Biochemist: Which surface does this nanobody cover on its target, a DUF6916 domain-containing protein from Pseudomonadaceae? Both chains are numbered sequentially, without an antibody numbering scheme.

The target is: MLNLISAEHFLQLQGQVCEFAADTGETLLLRVDSVNLKPNARMPSASAETRVPFSVGLTAMQPTRFMDGSCTVELPQLGRVSQLMVLREAALDRDPTQHYFQILFN

The starting nanobody is: QVQLVESGGGLVQPGGSLRLSCVDSRSLVSTNPTNWYRQAPGKERELVAALMKSGKTAYADSVKGRFTISRDNAKNTVYLQMRDLKPEDTAVYYCNLLLLGSNEPNPWGQGTQVTVSS

Predicted structure:
Amino acid sequence: MLNLISAEHFLQLQGQVCEFAADTGETLLLRVDSVNLKPNARMPSASAETRVPFSVGLTAMQPTRFMDGSCTVELPQLGRVSQLMVLREAALDRDPTQHYFQILFN
Amino acid sequence: QVQLVESGGGLVQPGGSLRLSCVDSRSLVSTNPTNWYRQAPGKERELVAALMKSGKTAYADSVKGRFTISRDNAKNTVYLQMRDLKPEDTAVYYCNLLLLGSNEPNPWGQGTQVTVSS
């Protein structure tokens, strides 16, 4: 199931708020801010048919103490998808009052 | 695809109120996540408010406490109630659906103009 997820599934959601259900029972309202393709991150054993690695940048719509964990979200075409590892990331040069997350797909 | 029609915009004085409406041709706003966006001249379109399938809501920081998104299932309509309007709220406002089973993004409608001027 997770190997069927592509960058296009998240590109369709860019700018939209999605509801992520953490396995701990917490619900996160995260806006999809970016989808970054990483073709140079392919594993050496990858075939031409293997998914291009990419990352999804997310911003929380409310303050949260969630750091990282497995989440479930509904995606276009695929429906409910579980076991997405949502990871908190530093603000860096962005607005430090916002809470940022990412999902990595290899 | 779903055609969305925004209405309820207009000219209002600062501090005033407007209620925007979002209806669709297939009555899907009652069962799908629905978001409001706005775009001021020379700026990128930005999220204003979101209404999740669960009923949970989220707002941009710039409108929290002043705007309320809601749904009336009997009228298949999603509303954006705007209060205490400010000149910086001037923009074209759009709604859009998140159709989770679709393989195509919804097209944007024409939007509804909100102008806040003294």

Structural biologist: It covers several strands and their neighboring loops. Every structure and binding outcome here comes from computation, with no experiment behind it.

The target strand from Gly15 to Glu19 meets binder Tyr37 and Leu47 from the framework, and Ala50, Met52 and Ser54 from CDR2. To one side, CDR2 reaches target Thr27, Leu29 and Met61. To the other, CDR3 lies against target Leu13, Glu74 and Gln77. Each mutant is compared with the parent, meaning the best design so far.

Biochemist: What does Leu98→Ile do in the binder's CDR3?

Structural biologist: It is predicted to leave binding about the same, so the parent stays. Leucine rests against target Leu13, whereas isoleucine, which branches closer to the backbone, rests against Gln16. Binder Lys53 and Lys56 also gain salt bridges to target Glu74 and Glu19, respectively, yet these bring no overall advantage.

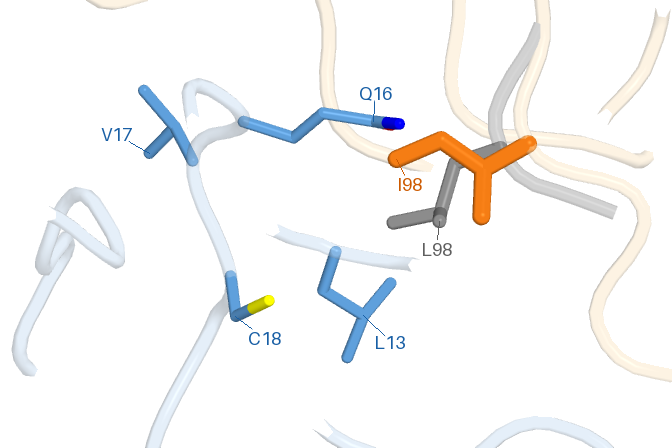
Leu98→Ile, with the old side chain in gray, the new one in orange, and target Leu13, Gln16, Val17 and Cys18 in blue. In every panel, a dashed line is a polar contact in that particular model; the text counts only contacts that most of the models share.

Biochemist: What about Leu98→Gln + Asn103→Arg, both in CDR3?

Structural biologist: The pair is predicted to improve binding and becomes the parent. Binder Gln98 keeps the contact with target Leu13, lies along Gln16, and hydrogen-bonds to both Gln16 and the Val17 backbone. Binder Arg103 touches target Gln77, as the asparagine does, and adds a backbone hydrogen bond with Gln12.

An amide can satisfy polar groups on a strand that leucine cannot, which may explain the gain. Since the substitutions arrive together, though, neither can take the credit alone.

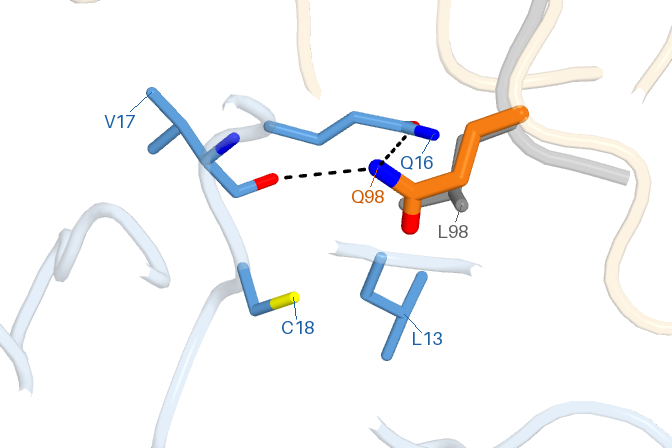
Leu98→Gln beside target Leu13, Gln16, Val17 and Cys18.

Biochemist: How does Asn35→His in CDR1 fare?

Structural biologist: This substitution is predicted to be helpful, and it is carried forward. Asparagine only grazes target Gln16, while histidine fits against Gln16 and Val17 and hydrogen-bonds to the Val17 backbone. The ring probably spans a gap that the shorter amide leaves open. Elsewhere, binder Tyr37 settles against target Gly15, and binder Lys53 forms a salt bridge with target Glu74.

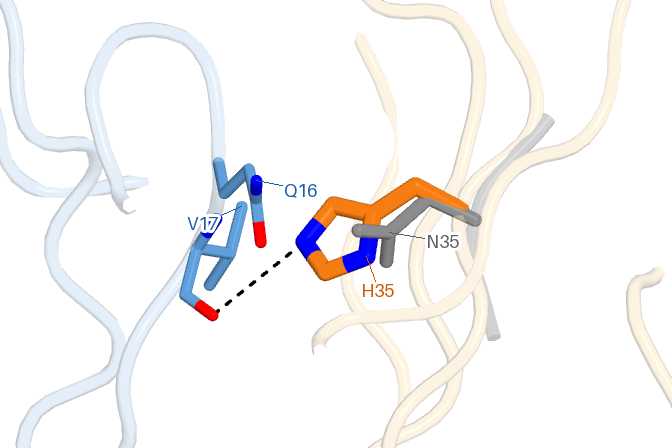
Asn35→His with target Gln16 and Val17.

Biochemist: And His35→Arg at the same position?

Structural biologist: It is predicted to impair binding severely, so histidine stays. The parent's ring sits on target Gln16 and Val17 and bonds to the backbone there, but the mutant has no reliable bound arrangement from which to read contacts. Arginine may be too long for the space, or its charge too costly to bury.

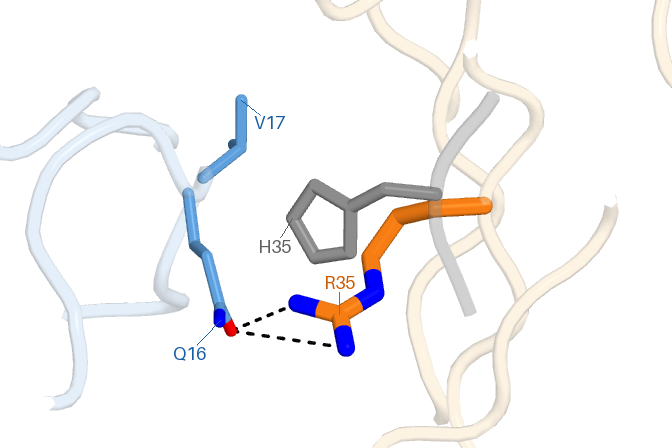
His35→Arg next to target Gln16 and Val17.

Biochemist: What happens with Thr57→Arg in CDR2?

Structural biologist: Predicted binding hardly moves, and the parent is retained. Threonine just brushes target Leu29, and arginine adds only a glancing contact with Gln62. The position seems peripheral enough to accommodate a long, charged side chain without making use of it.

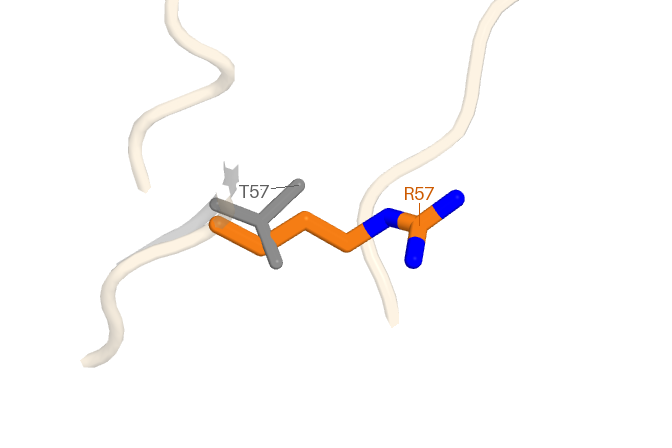
Thr57→Arg, with no target residue close enough to be drawn.

Biochemist: Back in CDR1, what does His35→Leu give?

Structural biologist: Leucine is predicted to be very harmful and is not kept. The mutant cannot be placed on the target with confidence, so its contacts are unknown. A leucine side chain cannot replace histidine's hydrogen bond to the target Val17 backbone. Taken with asparagine and arginine, this suggests that the site needs a polar group on a side chain of suitable size and shape.

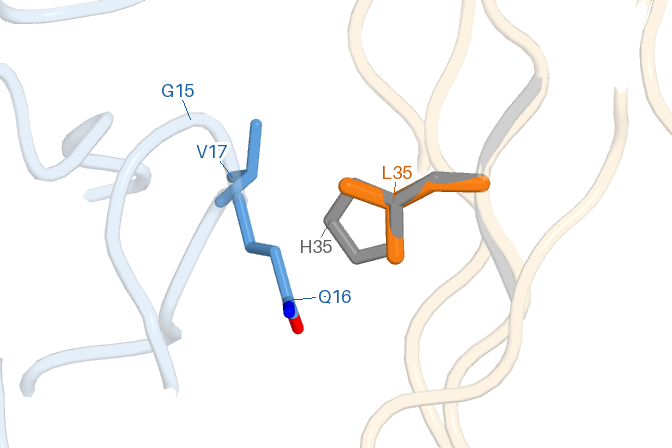
His35→Leu laid onto the parent's pose, with target Gly15, Gln16 and Val17.

Biochemist: How about Tyr59→Glu in CDR2?

Structural biologist: It is predicted to be harmless but no better, leaving the parent in place. Both side chains only skim target Met61, so the aromatic ring apparently contributes little. Backbone hydrogen bonds appear between binder Thr57 and target Gln62, and between binder Ser102 and target Gln12, without shifting the outcome.

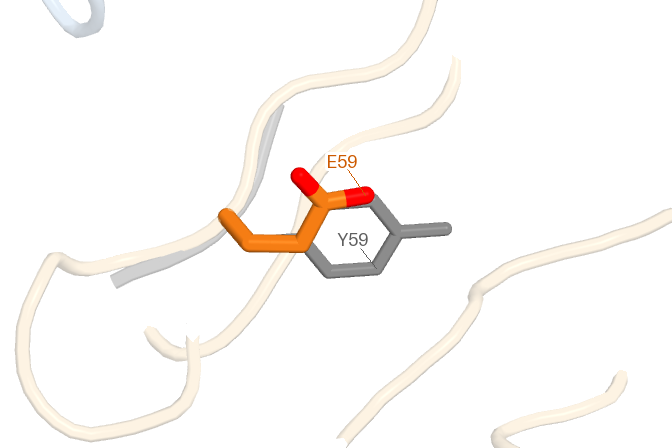
Tyr59→Glu, with no target residue near enough to show.

Biochemist: What comes of Leu99→Met in CDR3?

Structural biologist: No real change in binding is predicted, and leucine stays. Its faint contact with target Pro76 gives way to no persistent contact for methionine, and binder Ser102 loses its backbone hydrogen bond with target Gln77. Neither interaction appears to bear much load.

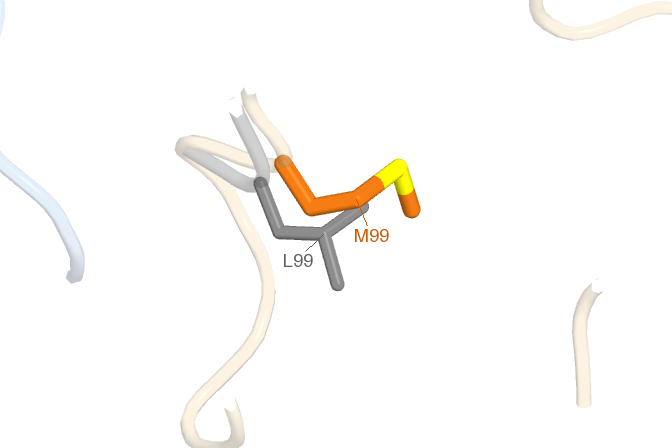
Leu99→Met, with no target residue within drawing range.

Biochemist: And Lys56→Leu + Tyr59→Arg, together in CDR2?

Structural biologist: The combination is predicted to be neutral and is not adopted. Binder Lys56 lies against target Thr27, and leucine contacts both Thr27 and Leu29. Binder Arg59, like tyrosine, scarcely reaches target Met61. The extra hydrophobic contact looks reasonable, but it may be too small to matter, or the two substitutions may offset each other.

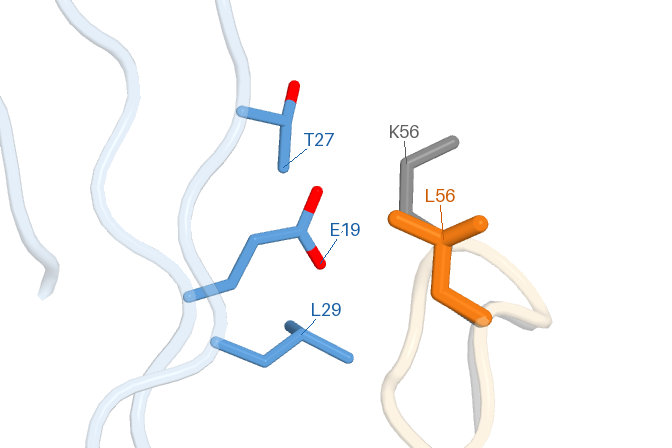
Lys56→Leu near target Glu19, Thr27 and Leu29.

Biochemist: What does reversing a CDR3 charge with Arg103→Glu do?

Structural biologist: Binding is predicted to stay much as it is, so the parent keeps arginine. Either residue leans on target Gln77. That partner is uncharged, and both side chains offer it a run of methylene groups, which may be why the sign of the charge matters so little.

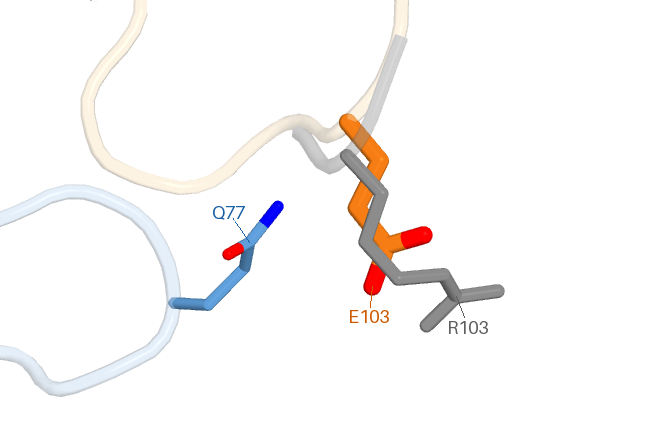
Arg103→Glu beside target Gln77.

Biochemist: How does Thr57→Ser in CDR2 compare?

Structural biologist: Removing the methyl group is predicted to be harmless, with no gain to carry forward. Serine has the same marginal contact with target Leu29, and binder Ser102 picks up a backbone hydrogen bond with target Gln12. With both a smaller and a larger residue tolerated, binder position 57 seems to demand no close fit.

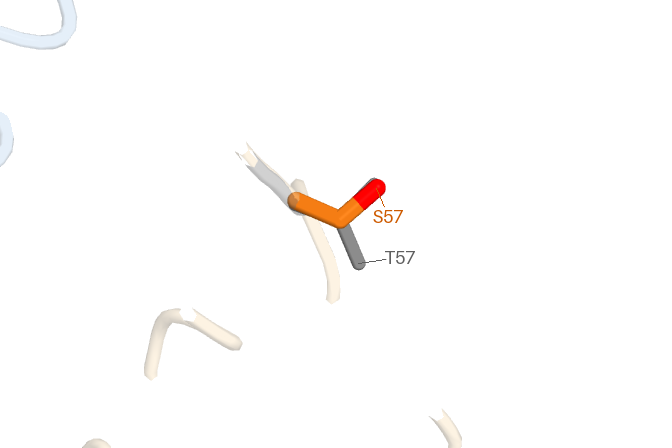
Thr57→Ser, with no target residue close enough to appear.

Biochemist: What about Met52→Phe, also in CDR2?

Structural biologist: That is predicted to impair binding greatly, and methionine is retained. Met52 nestles among target Val17, Cys18 and Leu29. Phenylalanine keeps those neighbors and adds Glu19, but the surroundings rearrange. Binder His35 loses its packing against target Val17, binder Tyr37 loses its packing against target Gly15, and binder Leu47 trades target Arg31 for Val17.

My inference is that flexible methionine molds to this patch, whereas a rigid ring pushes the binder out of its fit along the strand. A side chain can touch more of the target while disturbing the interface as a whole.

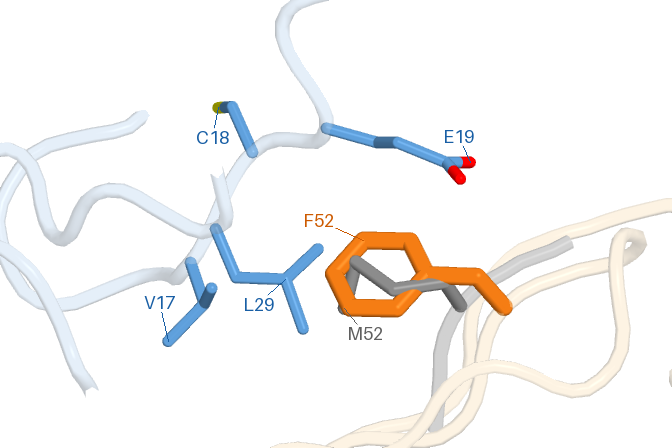
Met52→Phe among target Val17, Cys18, Glu19 and Leu29.

Biochemist: What is the result of Tyr59→His + Leu99→Ser, in CDR2 and CDR3?

Structural biologist: This mutant is predicted to bind about as well as the parent, which stays. Binder His59 remains at the fringe of target Met61. Binder Ser99 keeps leucine's light touch on target Pro76 and adds another on Gln16. Neither original residue is tightly packed against the target, so there is probably little to lose by shrinking them.

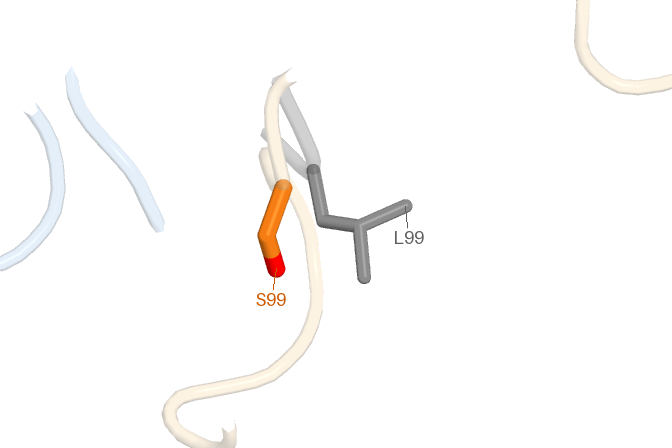
Leu99→Ser, with no target residue near enough to be included.

Biochemist: And Thr31→Ile in CDR1?

Structural biologist: The predicted effect is negligible, so threonine remains. Neither residue makes a lasting contact with the target, and the added hydrophobic surface presumably has nothing to bury itself against.

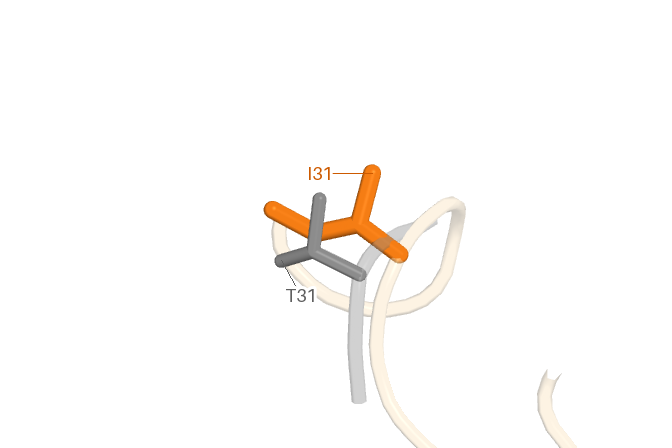
Thr31→Ile, with no target residue in drawing distance.

Biochemist: What does Tyr59→Leu do in CDR2?

Structural biologist: It is predicted neither to improve nor to impair binding, and it is set aside. Leucine, like tyrosine, makes only passing contact with target Met61. Charged, polar and hydrophobic residues all give similar outcomes here, as expected for a position at the rim.

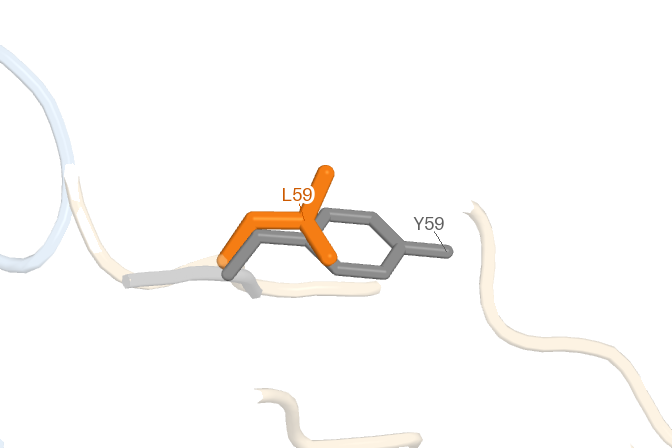
Tyr59→Leu, with no target residue close enough to display.

Biochemist: How does Gln98→Asn in the binder's CDR3 turn out?

Structural biologist: Shortening the amide is predicted to be harmless, though the parent keeps glutamine. Asparagine still lies against target Gln16 and hydrogen-bonds to it, but gives up the Leu13 contact and the bond to the Val17 backbone. Binder Ser102 gains a backbone hydrogen bond with target Gln12. That may compensate, or the Gln16 interaction may be enough when binder His35 already engages the Val17 backbone.

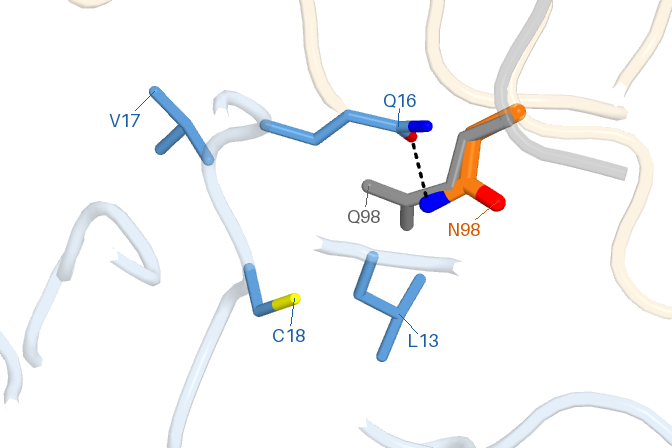
Gln98→Asn with target Leu13, Gln16, Val17 and Cys18.

Biochemist: What happens with Ser102→Val in CDR3?

Structural biologist: Valine is predicted to improve binding, and this mutant becomes the parent. Serine has a backbone hydrogen bond with target Gln77, whereas valine only grazes that residue. Binder Arg103 meanwhile moves its packing from target Gln77 to Gln12. These contacts do not explain the gain. A beta-branched residue might favor a useful loop shape, but that is conjecture.

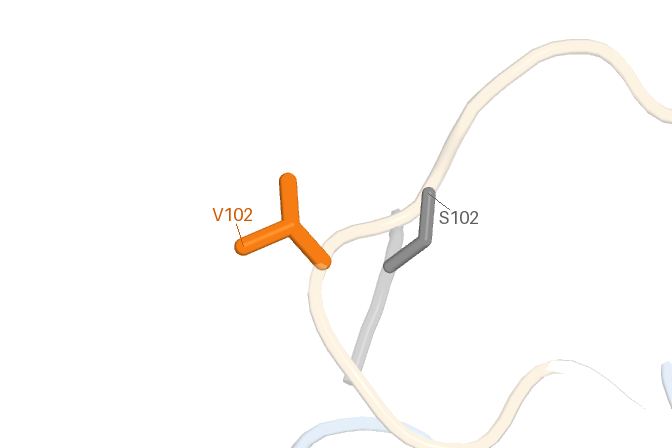
Ser102→Val, with no target residue near enough to be drawn.

Biochemist: Which design is best overall?

Structural biologist: The one carrying Asn35→His + Leu98→Gln + Ser102→Val + Asn103→Arg. It is predicted to bind far better than the starting nanobody, and its interface is modelled with confidence.

Its sequence is: QVQLVESGGGLVQPGGSLRLSCVDSRSLVSTNPTHWYRQAPGKERELVAALMKSGKTAYADSVKGRFTISRDNAKNTVYLQMRDLKPEDTAVYYCNLQLLGVREPNPWGQGTQVTVSS

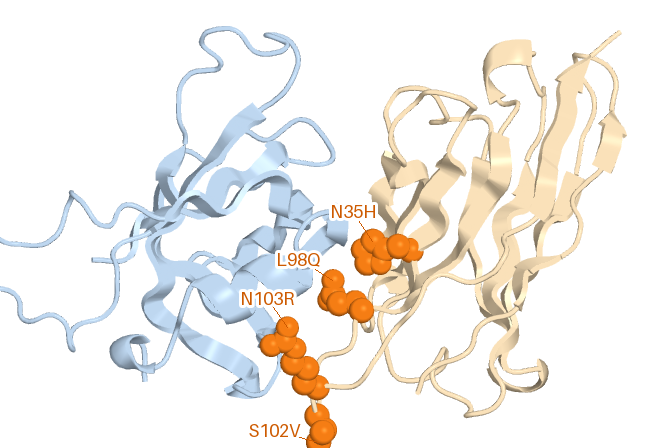
The whole final complex, with the target in pale blue, the binder in pale orange, and side chains that differ from the start as orange spheres.

Biochemist: So what does this target want from a binder?

Structural biologist: The predictions favor a close fit along the target strand around Gln16 and Val17. At binder position 35 they favor histidine, which combines packing with a hydrogen bond to the strand's backbone. At position 52 they prefer flexible, hydrophobic methionine against target Val17 and Leu29. At position 98, either glutamine or asparagine supplies an amide for target Gln16. Valine is favored over serine at 102 for reasons that remain unclear, while 103 accepts either charge.

Around that center, binder Tyr37 hydrogen-bonds to the target Gly15 backbone, binder Ser54 to target Glu19, and binder Lys53 pairs with target Glu74. Binder Leu47, Ala58 and Lys64 engage target Met61, and binder Leu100 and Gly101 hold target Gln77 through backbone hydrogen bonds. None of these is varied, so their individual importance is untested.

The predictions argue strongly against arginine or leucine at binder position 35 and phenylalanine at 52, and show little return from the substitutions tried at the peripheral positions 31, 57, 59 and 99. They favor side chains that meet the central strand's polar groups and cover its hydrophobic patch without crowding it.